# Side-chain changes in a nanobody against a Streptomyces monooxygenase

The target was a monooxygenase from Streptomyces.

Target sequence: MIVMVNTFTLRPDTTAEQFEALFDKVSDLALDHPGYIDHTFVRDQGDPTRYFNVARWENGEEYQNFMKMDAHTAFFPEVIAITEVRPALYEVELEFDESAA

Starting nanobody, numbered sequentially along the chain: EVQLVESGGGVVQPGGSLRLSCAASGSTDDVLYMAWYRQAPGKQRELVALIQDDGRTKSADSVKGRFTISRVNAKDTVYLQMNSLRPEDTALYYCYMMRFPDFLFGQYWGQGTLVTVSS

Here is the predicted structure of the unmutated complex.
Amino acid sequence: MIVMVNTFTLRPDTTAEQFEALFDKVSDLALDHPGYIDHTFVRDQGDPTRYFNVARWENGEEYQNFMKMDAHTAFFPEVIAITEVRPALYEVELEFDESAA
Amino acid sequence: EVQLVESGGGVVQPGGSLRLSCAASGSTDDVLYMAWYRQAPGKQRELVALIQDDGRTKSADSVKGRFTISRVNAKDTVYLQMNSLRPEDTALYYCYMMRFPDFLFGQYWGQGTLVTVSS
Repeated sequence: MIVMVNTFTLRPDTTAEQFEALFDKVSDLALDHPGYIDHTFVRDQGDPTRYFNVARWENGEEYQNFMKMDAHTAFFPEVIAITEVRPALYEVELEFDESAA
Repeated sequence: EVQLVESGGGVVQPGGSLRLSCAASGSTDDVLYMAWYRQAPGKQRELVALIQDDGRTKSADSVKGRFTISRVNAKDTVYLQMNSLRPEDTALYYCYMMRFPDFLFGQYWGQGTLVTVSS
């Protein structure tokens, strides 16, 4: 399992409404993709121009297949026009579960 | 590392033509697409045209039929042919490349080349 964290910073003149609507459409593509587990899309309370998307994927190969999928790449130019995106990939070191006994 | 160098910008009268060039150097393997963006003062940066790894292209509605993106030498150089130029095409034009050689995408921008369309 991998964790993907994408940081988005809105460019000047981009509204939260504009970006959130675009991100919602992009999100829909992931929901049924092989290897997708879940994601959480959040906005920085201290800096309203910043968002994070924290996504879990079964492995890097399935994530890469999603990133290269034509329907997804069709959105990337629009996202890049209105935000700066910084990707980061993490391996899970520890996972805590209260029910684990 | 990838470096993008644009050229071909300048001043032209309405109805004229320009051809922009973007030369890529460095690690140009695994390119997902290359594109031209533009930004006029007070406006959002916008996609002008892109060309995918397999050669498929897309253009913004505002430039369809007037601008053509093309590529030579296996993604080392892309061109933007701009015909029937209008004053509203005045902007700083940026070359962009996205690579995906591993599990993280790499993004590269040129410095931009200025296009001014005025009588």

All structures and outcomes described here were predicted by computation, and none was tested experimentally.

## The I80 patch and CDR3

The first variant carried Y96->M, at the base of the binder's CDR3, where the tyrosine rested against I80 in a target helix. The change was expected to lower affinity for the target. Methionine still reached I80, and binder Q107 now touched it too, but binder M98 lost contact with target F76. A flexible chain probably supported this hydrophobic patch less well than a flat ring. The starting design remained the parent sequence, meaning the best design so far, on which each variant was built.

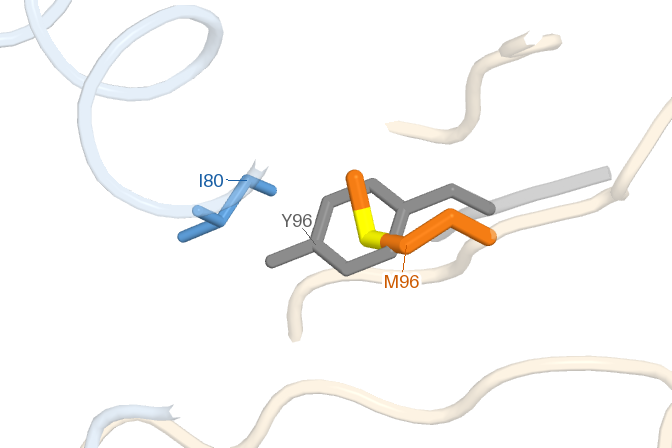
Y96->M beside target I80, with the old side chain in gray, the new one in orange and target residues in blue. These views use one predicted model apiece and draw its polar contacts as dashes; the text goes by what most predictions agree on, which may be fewer bonds.

D102->E lengthened an acidic CDR3 residue whose backbone formed a hydrogen bond with target Q64. Relative to the parent sequence, the variant was predicted to be an equivalent binder, and it was not adopted. The hydrogen bond persisted, as would be expected of a contact made through the main chain.

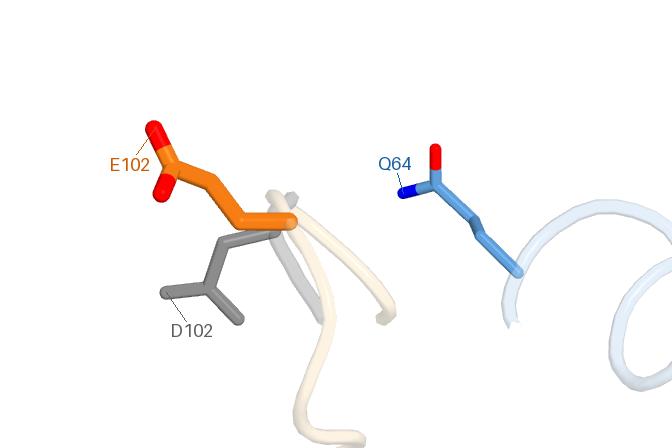
D102->E beside target Q64.

Q107->K replaced a CDR3 glutamine that was hydrogen-bonded to the backbone of V85, in a target strand. This amounted to a large downgrade in predicted binding. The variant could not be placed reliably on the target. Lysine may have been unable to reproduce the neutral amide's bond, and its charge may have been poorly accommodated near hydrophobic residues.

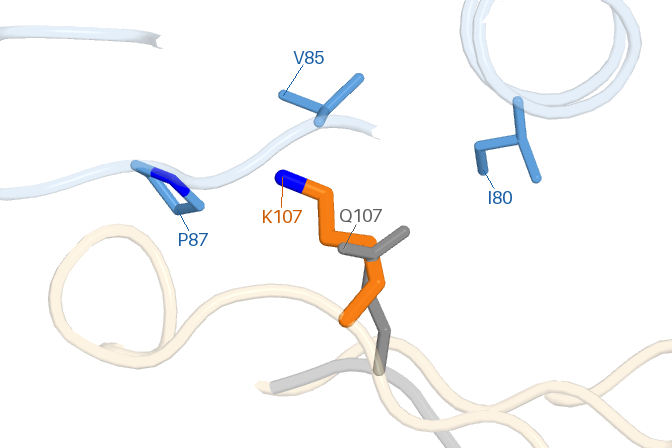
Q107->K with target I80, V85 and P87.

## CDR2 and CDR3 against the target helices

R56->M altered a CDR2 arginine that formed a salt bridge with target D70. The variant's predicted affinity stayed about level with that of the parent sequence, which was retained. Methionine made no lasting contact with the target, so the salt bridge appeared to contribute little, as is common for charge pairs exposed to water.

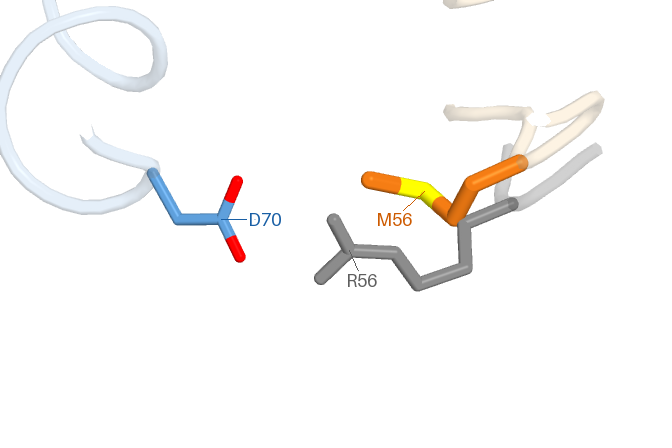
R56->M near target D70.

F100->G removed a CDR3 ring that lay against target M67 and K68. Under this change, predicted binding was worse. No dependable binding mode emerged. The ring had probably covered the methionine and the nonpolar stem of the lysine, which glycine could not do, and the loop may also have become looser.

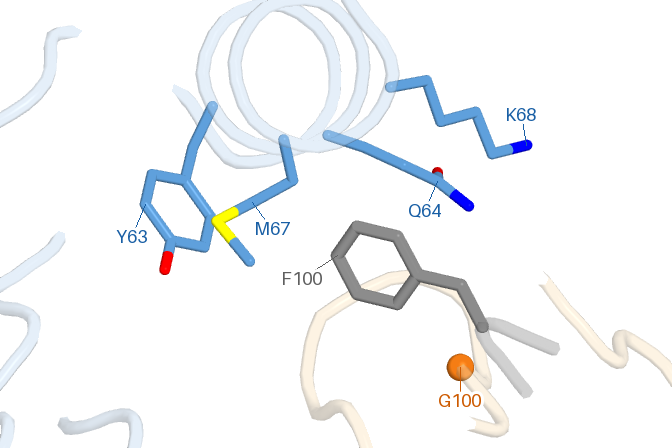
F100->G with target Y63, Q64, M67 and K68.

M98->D exchanged the CDR3 methionine that touched target F76 for a short acidic residue. Affinity was estimated to be lower than that of the parent sequence. The modelled complex was uncertain, but burying a carboxylate against a phenyl ring would plausibly cost hydration without supplying a compensating partner.

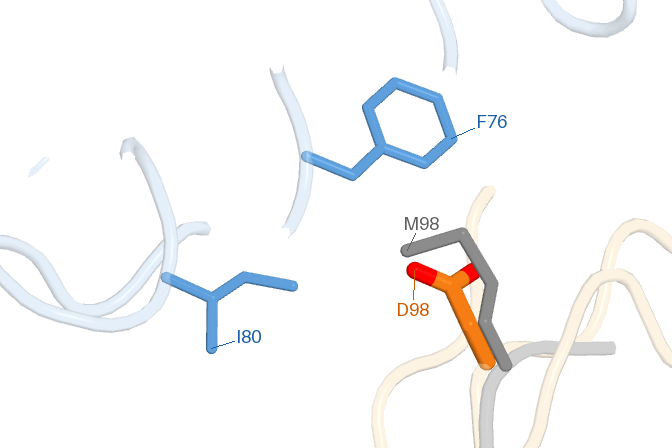
M98->D with target F76 and I80.

## CDR3 and the neighboring loops

G106->A added a methyl group at a CDR3 position with no persistent target contact. The change was expected to raise affinity, and this variant became the parent sequence. Alanine made no persistent contact either, so direct interactions did not explain the gain. It may have restricted the backbone between binder F105 and Q107, both of which engaged the target.

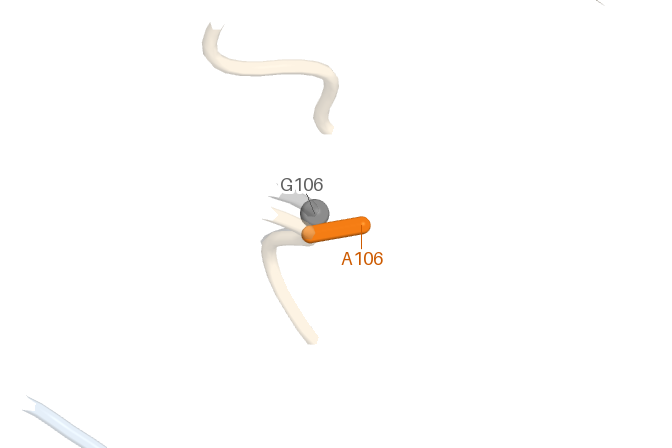
G106->A, with no target residue close enough to be drawn.

The next variant combined F103->I and L104->F in CDR3. Binder F103 had touched target G60, E61, Q64 and L89, while binder L104 had lain against target P87 and A88. Relative to the parent sequence, the pair made a poorer binder in the predictions. I103 kept G60 and L89 but lost E61 and Q64, and F104 kept P87 while trading A88 for L89. Moving the ring along the loop seemed to spoil the fit to the helix, although neither change could be blamed separately.

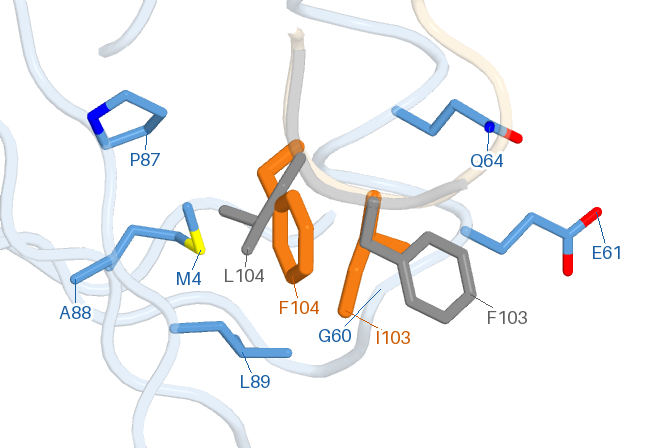
F103->I and L104->F with target G60, E61, Q64, P87, A88 and L89.

D29->F placed an aromatic residue in CDR1, where the aspartate had no regular contact with the target. The computed result was a downgrade to binding. The phenylalanine also stayed clear of the target, and elsewhere binder L104 gained a contact with target M4. These contacts did not account for the decline.

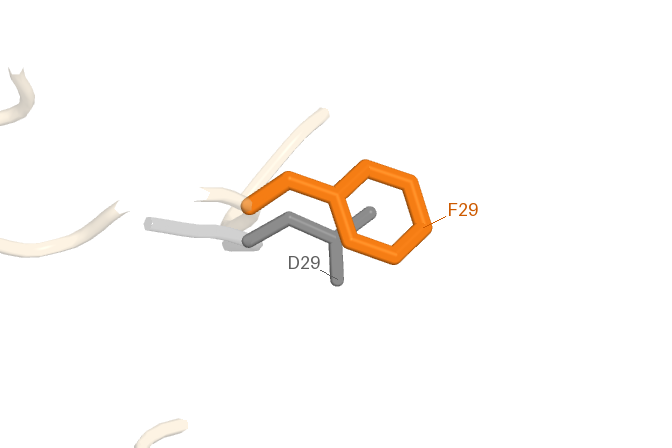
D29->F, with no target residue within drawing range.

L50->F in CDR2 and M98->Y in CDR3 were introduced together, at binder positions that touched target P77 and F76, respectively. The variant's predicted affinity sank far below that of the parent sequence. Its position on the target was unresolved. The added rings may have crowded the same stretch of helix, but their individual effects were not separated.

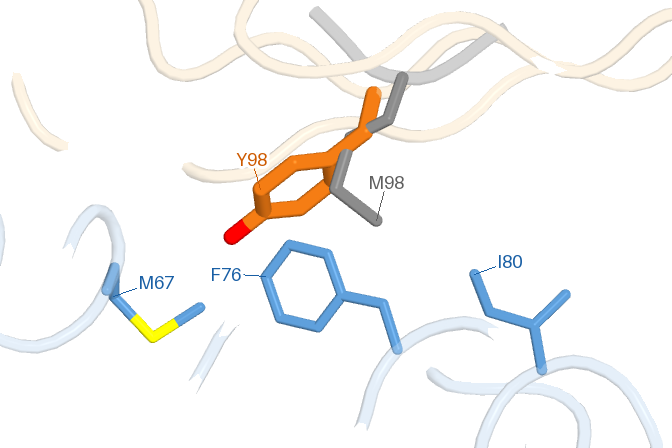
M98->Y with target M67, F76 and I80.

L104->Y altered only the CDR3 leucine that sat against P87 and A88 on the target strand. Under this change, modelled binding was worse. Tyrosine only grazed P87, and neighboring binder F105 lost target V85. Together with the earlier variant containing F104, this suggested that the site suited a compact aliphatic side chain better than a ring.

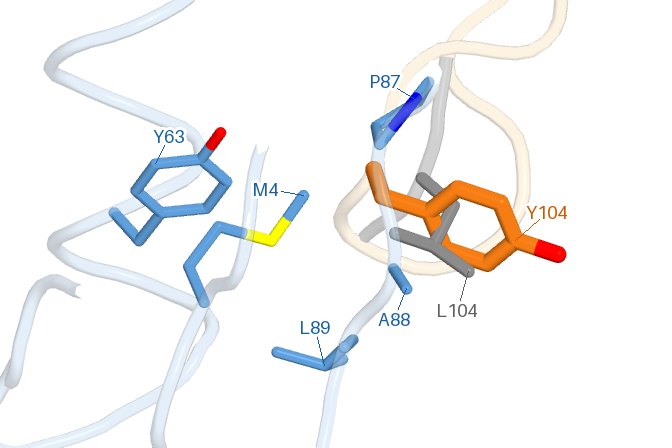
L104->Y with target M4, Y63, P87, A88 and L89.

L32->I in CDR1 was paired with F105->H in CDR3. The leucine had touched target K68, and the phenylalanine had spanned target M67, V85 and P87. Affinity was estimated to be much lower than that of the parent sequence. No trustworthy arrangement of the complex was obtained. A smaller, more polar ring could have been a poor match for that hydrophobic surface, though the change at position 32 may also have contributed.

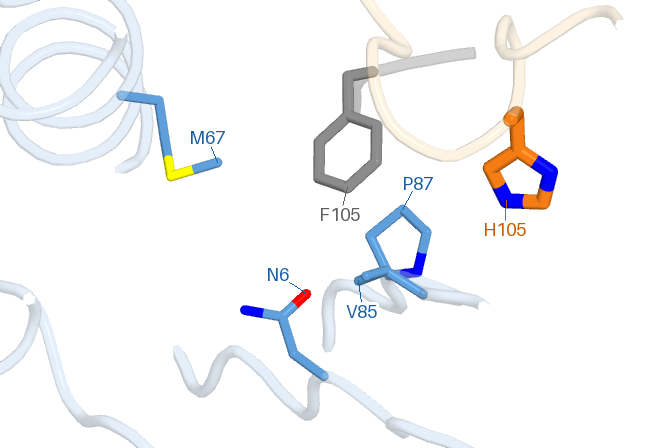
F105->H, laid onto the earlier design's pose, with target N6, M67, V85 and P87.

## The base and tip of CDR3

Y96->R returned to the binder tyrosine that rested on target I80. The change was expected to lower affinity sharply. The variant had no well-defined docking position. Both methionine and arginine lacked the aromatic ring, and the larger penalty for arginine was consistent with bringing a charge into a hydrophobic patch.

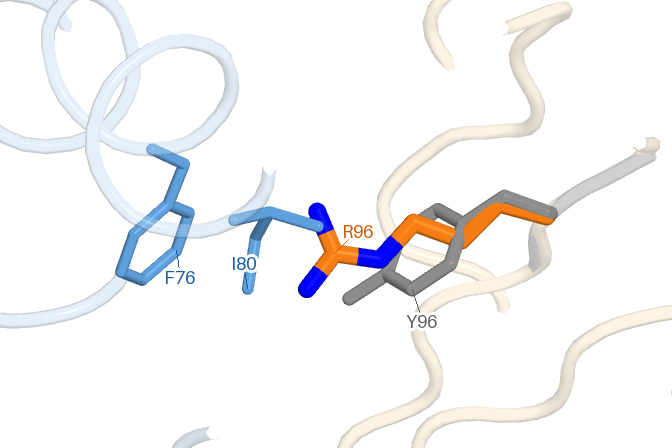
Y96->R, laid onto the earlier design's pose, with target F76 and I80.

D102->G removed the side chain from the CDR3 residue whose backbone bonded to target Q64. Relative to the parent sequence, this made a better predicted binder, and it was carried forward alongside A106. The backbone hydrogen bond remained, as it had with glutamate. Glycine may have let the loop turn with less strain, or relieved the cost of holding an acidic group near the target.

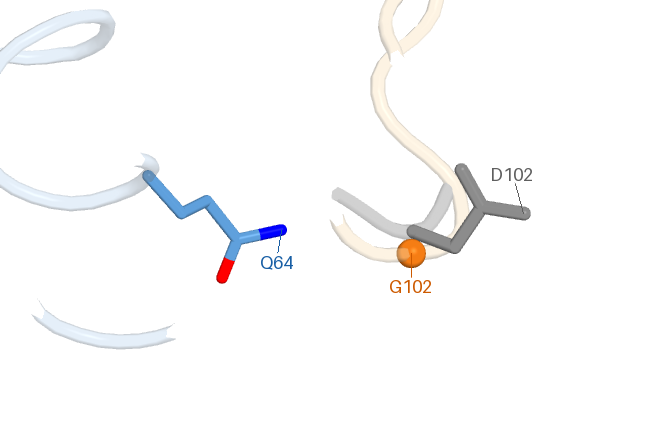
D102->G beside target Q64.

## Loop positions across the helical face

Q52->K changed a CDR2 glutamine that only brushed target D70 and T73. It amounted to a downgrade in predicted binding. The lysine formed a salt bridge with D70, and binder Y33 gained contact with target F76. However, the hydrogen bonds from binder K58 to the target A74 backbone and from the binder F100 backbone to target Q64 disappeared, as did the contact of binder F105 with F76. The new charge pair apparently did not repay this rearrangement.

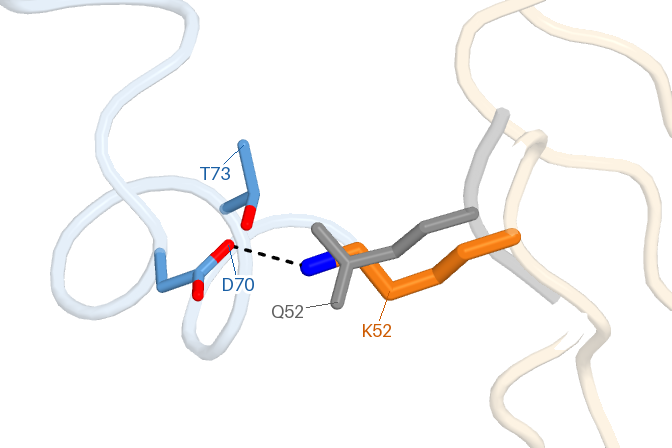
Q52->K with target D70 and T73.

F105->V shortened the CDR3 residue that, in this parent sequence, lay against target M67, F76 and P87. The variant's computed affinity fell well below that of its parent. Valine made only glancing contact with M67 and P87. Binder Y33 picked up F76, but binder L32 lost target K68, and the hydrogen bonds from binder K58 and F100 to the target were again lost. In line with the histidine-containing variant, a large nonpolar ring appeared necessary to bridge the target's helices and strand.

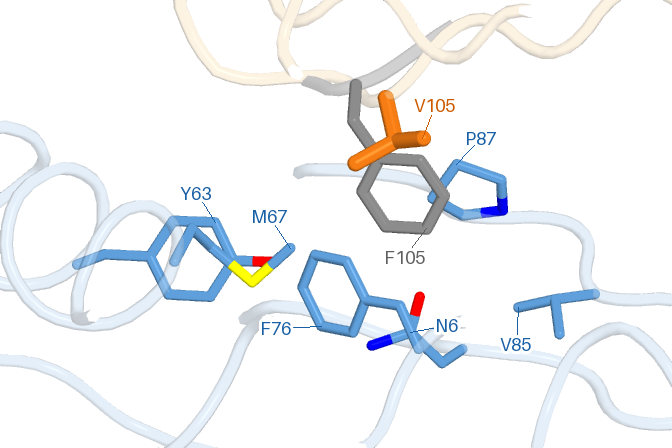
F105->V with target N6, Y63, M67, F76, V85 and P87.

D30->N in CDR1 was combined with P101->E in CDR3, at positions that made no sustained target contact. Under these changes, predicted binding was better, and both were kept. Neither new residue engaged the target steadily. Binder Y33 gained a contact with target T73, while the binder F100 backbone lost its hydrogen bond to target Q64. The contacts offered no clear explanation, and the gain could not be assigned to either change alone.

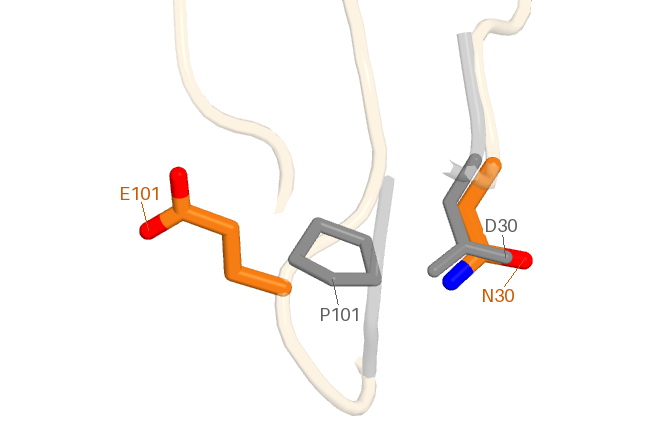
D30->N and P101->E, with no target residue near enough to be shown.

## The interface as a whole

The best design carried D30->N, P101->E, D102->G and G106->A. It was predicted to bind far better than the starting nanobody, and its interface was modelled with confidence.

Final sequence: EVQLVESGGGVVQPGGSLRLSCAASGSTDNVLYMAWYRQAPGKQRELVALIQDDGRTKSADSVKGRFTISRVNAKDTVYLQMNSLRPEDTALYYCYMMRFEGFLFAQYWGQGTLVTVSS

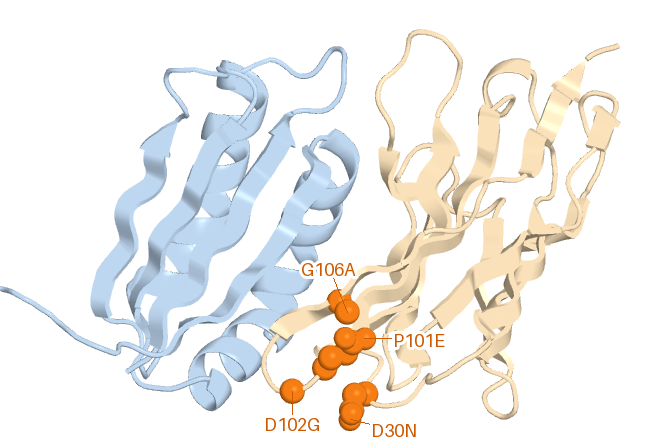
The final complex, with the target in pale blue, the binder in pale orange and the side chains that differ from the start as orange spheres.

The predictions favored preserving hydrophobic coverage of the target's helices and adjoining strand. In the binder, this meant a large nonpolar ring at 105 against target M67, F76 and P87, and aromatic residues at 96 against I80 and at 100 against M67 and K68. Methionine was preferred at binder 98 beside target F76, and leucine at binder 104 against target P87 and A88. Binder Q107 supplied a neutral hydrogen bond to the target V85 backbone. Support for binder L32, L50 and F103 was weaker because they were changed only in pairs. Binder framework residues Y37, L47 and W109 covered the region around target P77, I80 and A81, and binder Q44 bonded to target D13 and Q18, but none was varied.

The predictions disfavored charges at binder positions 96, 98 and 107, smaller side chains at 100 and 105, tyrosine at 104 and phenylalanine at 29. Salt bridges to target D70 offered little, since one was dispensable and adding another accompanied poorer predicted binding. The favored changes all lay at loop positions whose side chains made no steady target contact, notably glycine at 102 and alanine at 106. They probably helped by adjusting the loops that presented the existing contact residues.